Nanobody design against a DUF4279 domain-containing protein

The target is a DUF4279 domain-containing protein from the Telluria group, possibly one domain of it: MDHIIKVCFVLIGTEMLPAEISQKTGISPSREFRRGERNAAKDLPRQNIWALDSDLESDEVLEHWNKLKPVLNGARDTIREIAKSGAAKFTVVIESQHRLPSIIIPSSMAEFAGFVNAVIDIDHLQ

The starting nanobody, numbered sequentially along its chain, is: DVQLQESGGGLVQAGGSLRLSCAASGSLSSFYAVGWWRQAPGKEREFVARINSGGDTYLADSVKGRFTISIDSAENTLALQMNRLKPEDTAVYYCFAIGRSDYWGQGTQVTVSS

Predicted starting complex, target first:
Amino acid sequence: MDHIIKVCFVLIGTEMLPAEISQKTGISPSREFRRGERNAAKDLPRQNIWALDSDLESDEVLEHWNKLKPVLNGARDTIREIAKSGAAKFTVVIESQHRLPSIIIPSSMAEFAGFVNAVIDIDHLQ
Amino acid sequence: DVQLQESGGGLVQAGGSLRLSCAASGSLSSFYAVGWWRQAPGKEREFVARINSGGDTYLADSVKGRFTISIDSAENTLALQMNRLKPEDTAVYYCFAIGRSDYWGQGTQVTVSS
Repeated sequence: MDHIIKVCFVLIGTEMLPAEISQKTGISPSREFRRGERNAAKDLPRQNIWALDSDLESDEVLEHWNKLKPVLNGARDTIREIAKSGAAKFTVVIESQHRLPSIIIPSSMAEFAGFVNAVIDIDHLQ
Repeated sequence: DVQLQESGGGLVQAGGSLRLSCAASGSLSSFYAVGWWRQAPGKEREFVARINSGGDTYLADSVKGRFTISIDSAENTLALQMNRLKPEDTAVYYCFAIGRSDYWGQGTQVTVSS
């Protein structure tokens, strides 16, 4: 592969604690951290974080989305409510040693993002 | 390296109003969400209000109908208009911004006397 793509869906800064997010959505996240869990005195992390990684080796966003889609769609109403007190996002990380690749965001991914008020954050690592 | 600075806190009688402001060193429109949390003595921090990048606002049930959140794009400031204040609104109010990194202000004290 000339480049590596990673896709992650994140709920951040929510009033609801990550363990409760997991319970309410029925989704087992890839990572969850309570605010201050790592270091309470320094308030680190500064936000509740709940993250689901596609955890897939593919250079196509569509394949990453196809893996996340059934899991996230099953909880879309709940995710929408939870995100209201914080933010929701997809993080698309692109690692490329050469030319920056074109990135195609599937229409159903954009629709889901719009429904839960998620941003799509594309991060080019070089 | 965004810095957030709250202002507008103070002492006010119950039933009164205050307007909090949060000035940012970077453009507020570049964040996924900006808003306010508060922490009363002896209590855990609680959510108050936020605006997302699409302009949608969300307020906690405890402040709906009394508080309004807005952004002044010309001044690059976030505001919280707090009306019909109650003693239970007494807290340190923190401005926050969620972007690629998390940013918090130092907080401003609001005290509502009966």

All structures and binding effects here are computed, not measured, and may be mistaken.

What happens when the starting binder receives Y58F in CDR2 and S101D in CDR3?

Prediction: The variant binds more tightly, and both replacements are kept. In a shifted pose, Phe58 stays against target Ser85 but trades Lys84 for Glu15, while binder Tyr32 gains a hydrogen bond to target Lys89. Asp101, like the serine before it, makes no lasting contact, so the source of the gain is unclear.

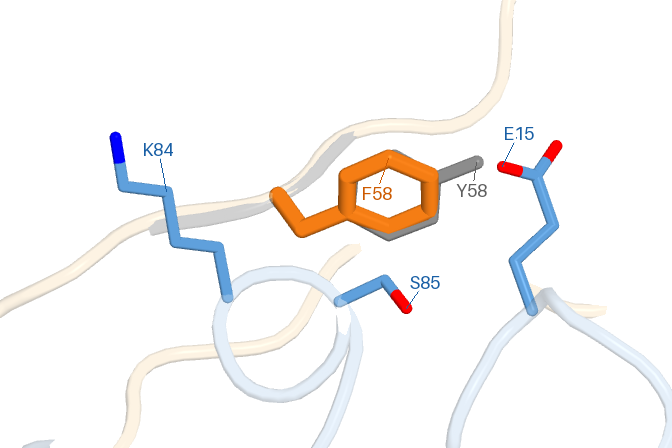
Y58F near target Glu15, Lys84 and Ser85, with the old binder laid onto the new pose, the old side chain gray, the new one orange and target residues blue. Each close-up shows one of several predicted models, with close polar atoms joined by dashes; some don't hold up in repeat predictions, and the text doesn't count them.

How does the best design so far take Y32H in CDR1, D56T in CDR2 and D102S in CDR3?

Prediction: It underperforms badly in silico, with no reliable placement on the target. Binder Tyr32 had hydrogen-bonded to target Lys89 and Asp121, Asp56 had bonded to target Asn117, and Asp102 had rested on target Arg46. The shorter histidine may not reach tyrosine's partners, but any of the replacements could contribute.

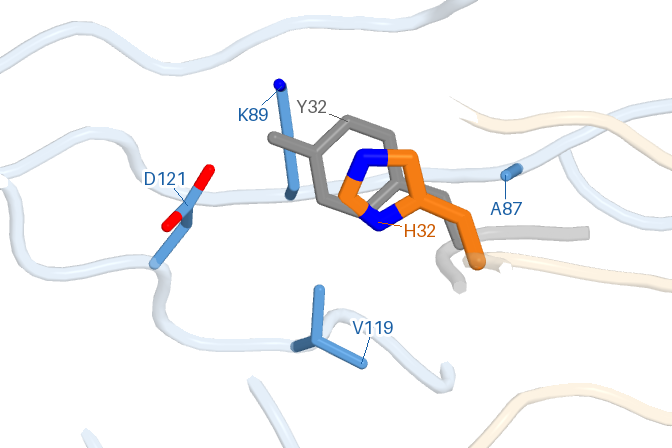
Y32H beside target Lys89, Val119 and Asp121.

What about Y32F with I98S in CDR3?

Prediction: Binding is much weaker, and again the pose is uncertain. Phenylalanine lacks the hydroxyl of binder Tyr32, and serine lacks the nonpolar bulk that Ile98 set against target Ile12 and Gln47. Either loss could matter.

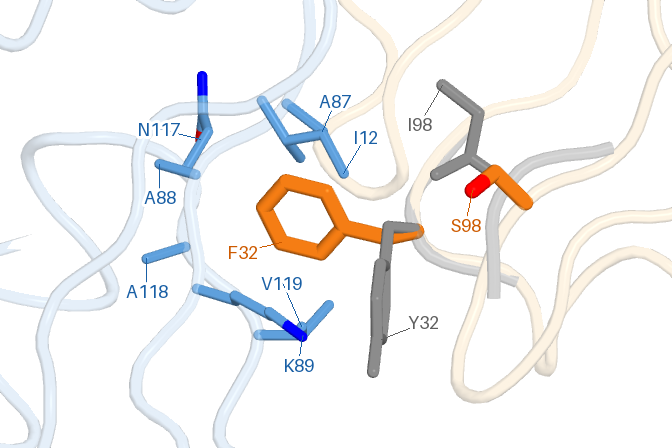
Y32F and I98S, laid onto the earlier pose, near target Ile12, Lys89 and Val119.

What do R50S and the reversion F58Y do in CDR2?

Prediction: The pair outperforms the best design so far by a wide margin and is carried forward. Binder Arg50 had reached target Gly13, Gln47, Ser85 and Gly86. With the pose shifted, Ser50 hydrogen-bonds to the backbone of target Lys84 and Ser85, and Tyr58 lies against those same residues. A small polar side chain may let this helix end sit more comfortably, though the replacements are not tested apart.

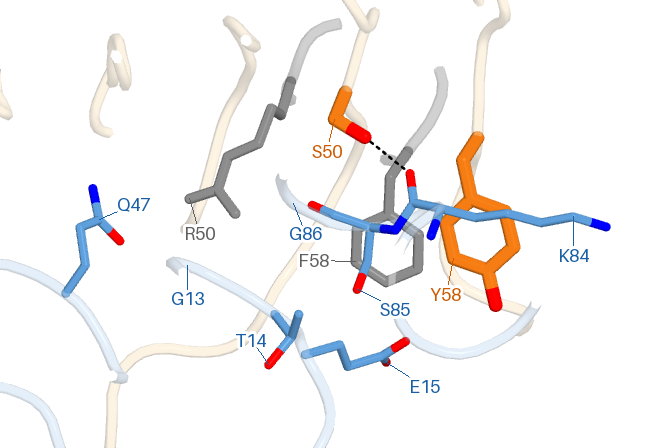
R50S and F58Y around target Gly13, Lys84 and Ser85.

And if Y32P is combined with S50R?

Prediction: The result is far weaker binding. Binder Pro32 touches only target Val119, giving up the contact with Lys89 and the hydrogen bond to Asp121. Arg50 bonds to the target backbone at Gly13 and Ser85 instead of Lys84 and Ser85. Proline may also distort CDR1.

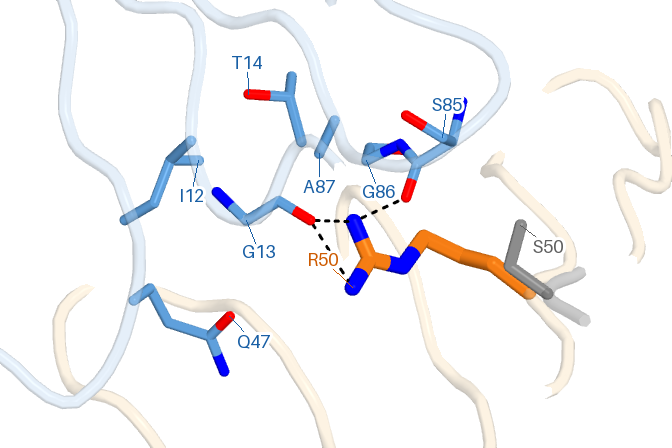
S50R near target Gly13, Ser85 and Gly86.

How does Y58I fare alongside F96Y and I98V in CDR3?

Prediction: This variant underperforms severely in silico and has no dependable pose. The binder loses the ring that covered target Lys84 and Ser85, shortens the side chain facing target Ile12 and Gln47, and adds a hydroxyl at the marginal position 96. Poorer surface coverage is a plausible cause.

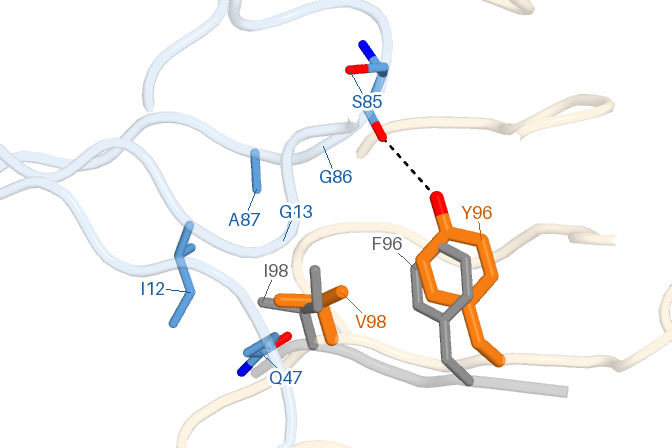
I98V and F96Y near target Ile12, Gln47 and Ser85.

What follows from Y32I and D102P?

Prediction: The binder holds on much more weakly. Its Ile32 meets target Ala87 and Val119 but leaves Lys89 and cannot hydrogen-bond to Asp121. Pro102 rests against target Arg46 and Gln47, yet offers neither a polar side chain nor a backbone NH. Nonpolar contact seems a poor substitute here.

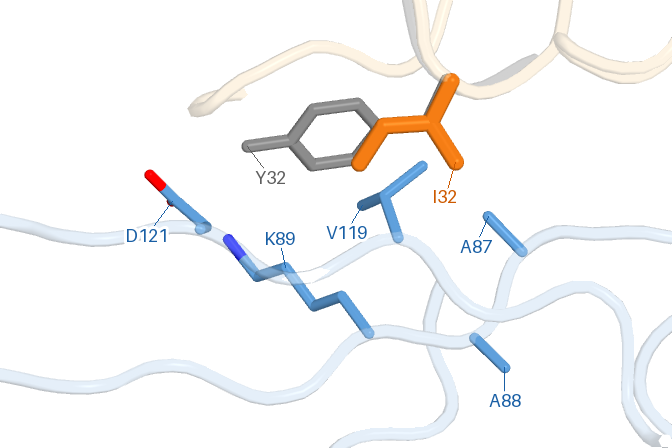
Y32I among target Ala87, Lys89, Val119 and Asp121.

What if CDR3 takes F96L, I98L and D102S together?

Prediction: The variant outperforms in silico and becomes the best design so far. Binder Leu98 leaves target Ile12 and settles against Gly13, Gln47 and Gly86, where the glycines leave room for a close approach. Ser102 hydrogen-bonds to target Gln47 and, through its backbone, to Arg46, whereas aspartate only leaned on Gln47. Leu96 has no persistent contact. Binder Tyr32 regains its bond to target Lys89, and Tyr58 forms one to target Asn117. The replacements share the credit.

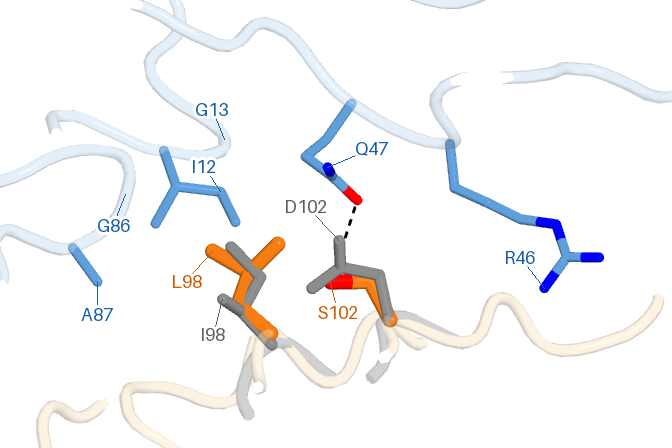
I98L and D102S near target Gly13, Arg46, Gln47 and Gly86.

What is the effect of S53N in CDR2 with S102N and Y103F in CDR3?

Prediction: Binding weakens sharply. Binder Asn53 makes fuller contact with target Val119, Asn102 still bonds to target Arg46 and Gln47, and Phe103 loses a faint touch on Arg46. However, framework Trp104 loses its packing and hydrogen bond with target Arg46, so the end of CDR3 may be seated less well.

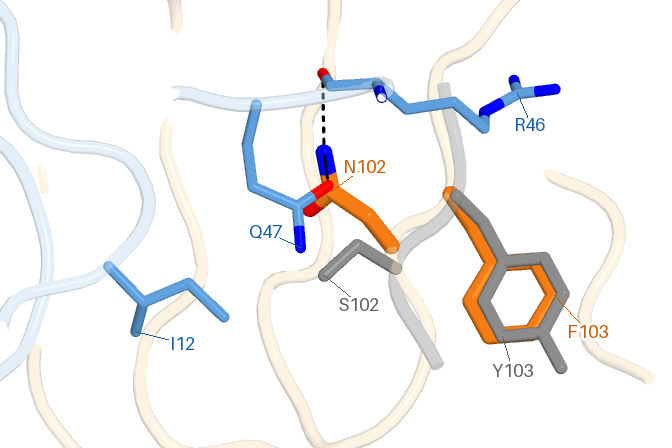
S102N and Y103F beside target Arg46 and Gln47.

How do A33S in CDR1 and R100M in CDR3 compare?

Prediction: They bind far more weakly. Binder Arg100 had formed salt bridges with target Asp121 and Asp123 and a hydrogen bond to the Ile122 backbone, while uncharged methionine merely grazes Asp121. Binder position 33 hardly meets the target in either form, making the arginine the likelier cause.

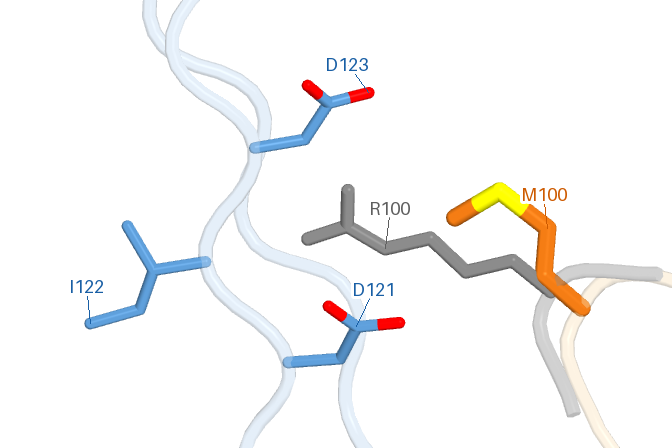
R100M facing target Asp121, Ile122 and Asp123.

What about S53M and S102K?

Prediction: The design underperforms heavily in silico, and its placement becomes unreliable. Binder Ser53 had only skimmed target Val119, but Ser102 had bonded to target Arg46 and Gln47. A long, positive lysine might crowd this spot or repel Arg46, although the methionine cannot be ruled out.

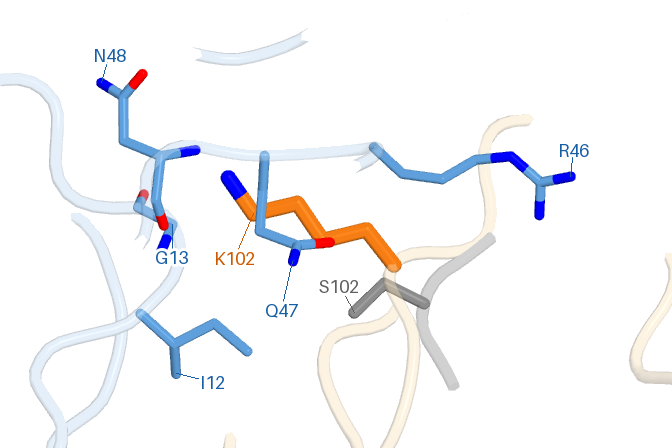
S102K, laid onto the earlier pose, near target Arg46 and Gln47.

What comes of L98F and R100T?

Prediction: Much weaker binding results. Binder Phe98 keeps leucine's partners and adds target Ala87, but short, neutral Thr100 scarcely reaches target Asp121. The extra packing apparently cannot make up for the missing salt bridges.

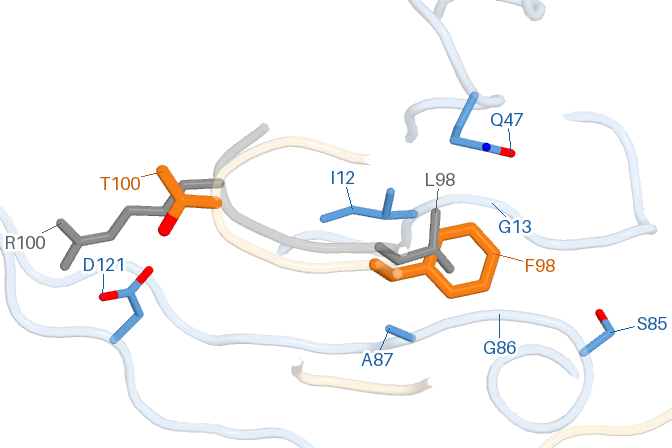
L98F and R100T near target Gly13, Gln47, Ala87 and Asp121.

How does the binder respond to Y32N with N52D in CDR2?

Prediction: It binds far less tightly. Its Asn32 retains only target Val119, seemingly too short to bond with Lys89 and Asp121 as tyrosine did. Binder position 52 just brushes target Asn117 both before and after, which points toward the tyrosine as the main loss.

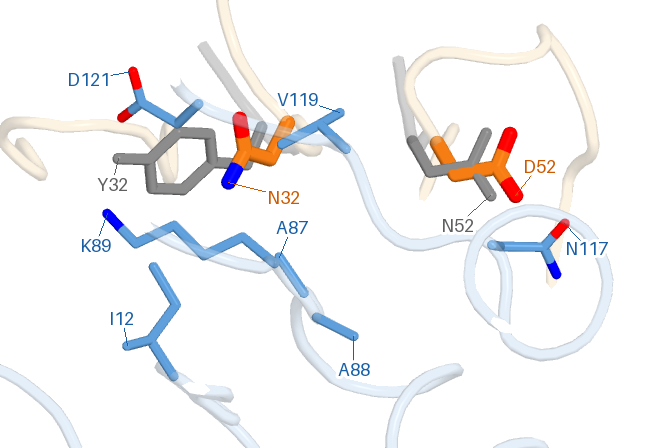
Y32N and N52D near target Lys89, Asn117, Val119 and Asp121.

What does a trial of Y58F, R100Y and Y103W show?

Prediction: The variant underperforms by a long way in silico. Binder Tyr100 abandons target Asp121 and Asp123, Phe58 touches target Asn117 without a hydrogen bond, and Trp103 finds no stable partner. Binder Asp101 gains a salt bridge to target Arg46, evidently too little to compensate.

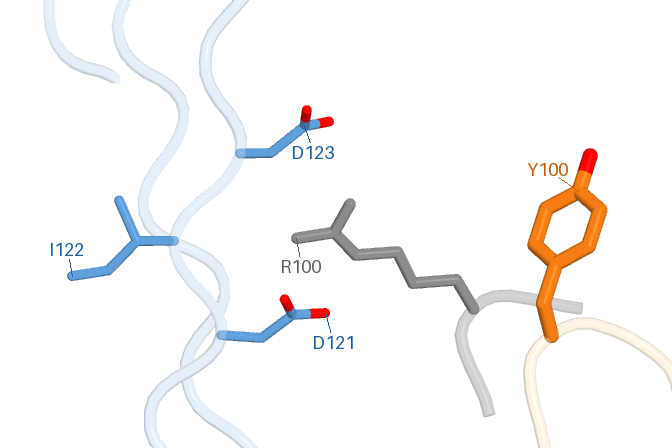
R100Y with target Asp121, Ile122 and Asp123.

What happens with S53G, L98I and R100K?

Prediction: Binding is considerably weaker. Binder Lys100 keeps a salt bridge to target Asp121 but loses Asp123 and the Ile122 backbone. Ile98 trades target Gln47 for Ile12, and Gly53 loses a slight touch on target Val119. Charge alone may be insufficient at position 100, since arginine's broad tip can serve several partners at once.

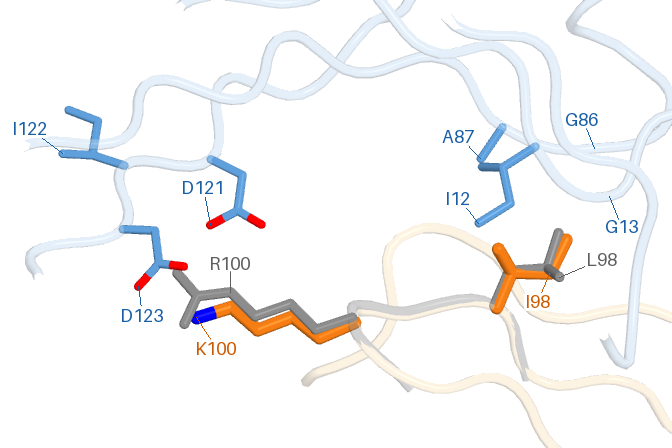
L98I and R100K near target Ile12, Gly86, Asp121 and Asp123.

How do Y32F, D56Y and Y58M work together?

Prediction: They underperform in silico. Binder Phe32 still lies against target Lys89 and Val119, but the hydrogen bonds to Lys89 and Asp121 go with the hydroxyl. Met58 covers target Lys84 and Ser85 without bonding to Asn117. A new bond from binder Tyr56 to target Arg80 may offset part of the loss.

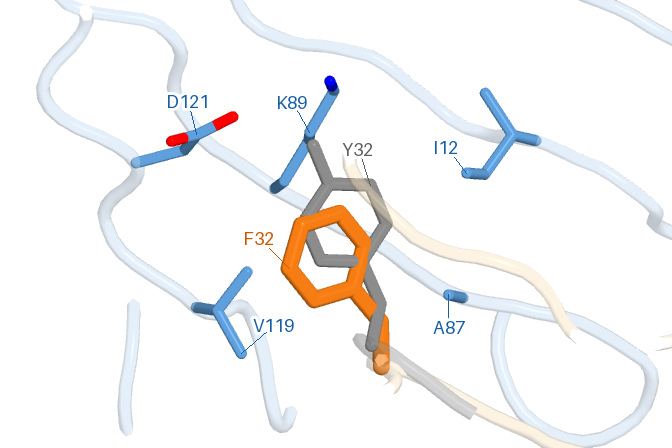
Y32F beside target Lys89, Val119 and Asp121.

What about Y32Q with S102E?

Prediction: Binding is about unchanged, and the best design so far stays. Binder Gln32 leaves target Lys89 and Asp121, touching Ala87 and Val119 and bonding to the Ala88 backbone. Glu102 swaps serine's hydrogen bonds for packing on target Ile12 and Gln47. The pose shifts, and new framework contacts, including binder Trp37 with target Gly13 and Gln47, may balance the losses.

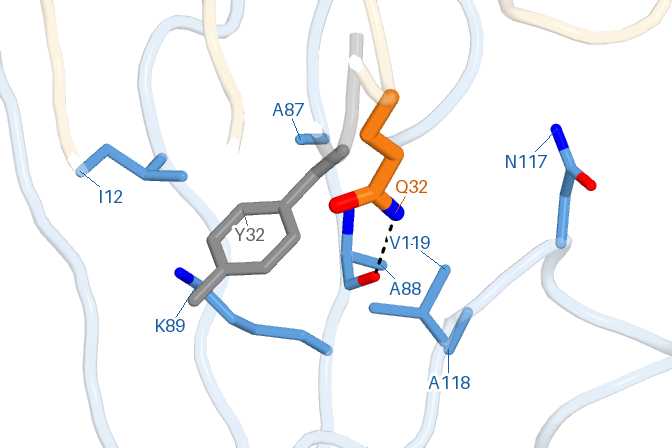
Y32Q near target Ala87, Ala88 and Val119.

And Y32Q with N52M?

Prediction: This pairing binds more weakly. Binder Gln32 makes the same contacts as in the previous trial, and Met52 reaches target Lys84 and Asn117. Binder Arg100 and Trp104 lose their packing on target Asp123 and Arg46, respectively. Glutamine's ability to stand in for tyrosine thus seems to depend on its context.

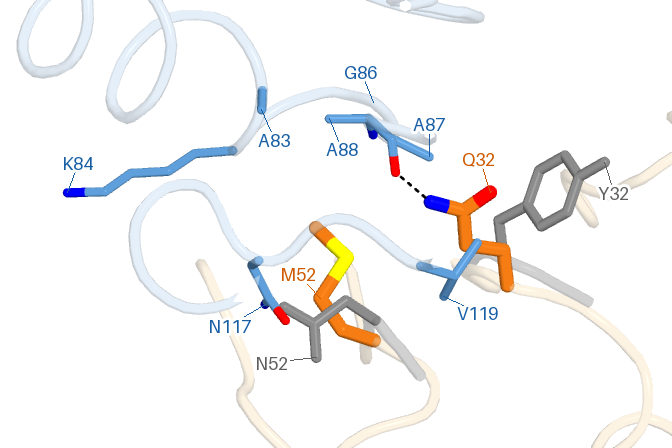
Y32Q and N52M near target Lys84, Ala88, Asn117 and Val119.

The best design overall carries R50S, F96L, I98L, S101D and D102S, with Tyr58 restored. It has a confidently modelled interface and is predicted to bind far more tightly than the start.

Its sequence is: DVQLQESGGGLVQAGGSLRLSCAASGSLSSFYAVGWWRQAPGKEREFVASINSGGDTYLADSVKGRFTISIDSAENTLALQMNRLKPEDTAVYYCLALGRDSYWGQGTQVTVSS

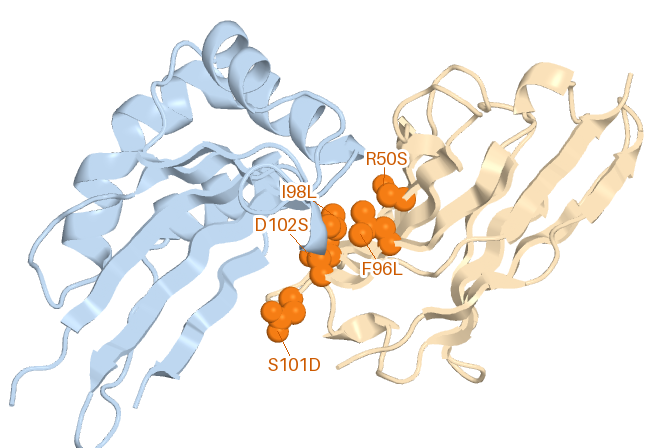
The final complex, with the target pale blue, the binder pale orange and side chains that differ from the start as orange spheres.

What does this target want from a binder?

The predictions favor arginine at binder position 100, facing target Asp121 and Asp123, and tyrosine at 32, packing on target Val119 and bonding to Lys89 and Asp121. They also favor a small polar residue at 50 and tyrosine at 58 beside target Lys84, leucine at 98 against target Gly13 and Gly86, and serine at 102 by target Arg46 and Gln47. Binder framework residues Trp37, Phe47 and Trp104, never varied, complete the surface around target Glu15 and Arg46.

The predictions discourage replacing binder Arg100, even with lysine, putting nonpolar or short side chains at 32, restoring arginine at 50, or placing lysine or proline at 102. Because every trial combines replacements, these preferences are inferences, best supported at positions 32 and 100.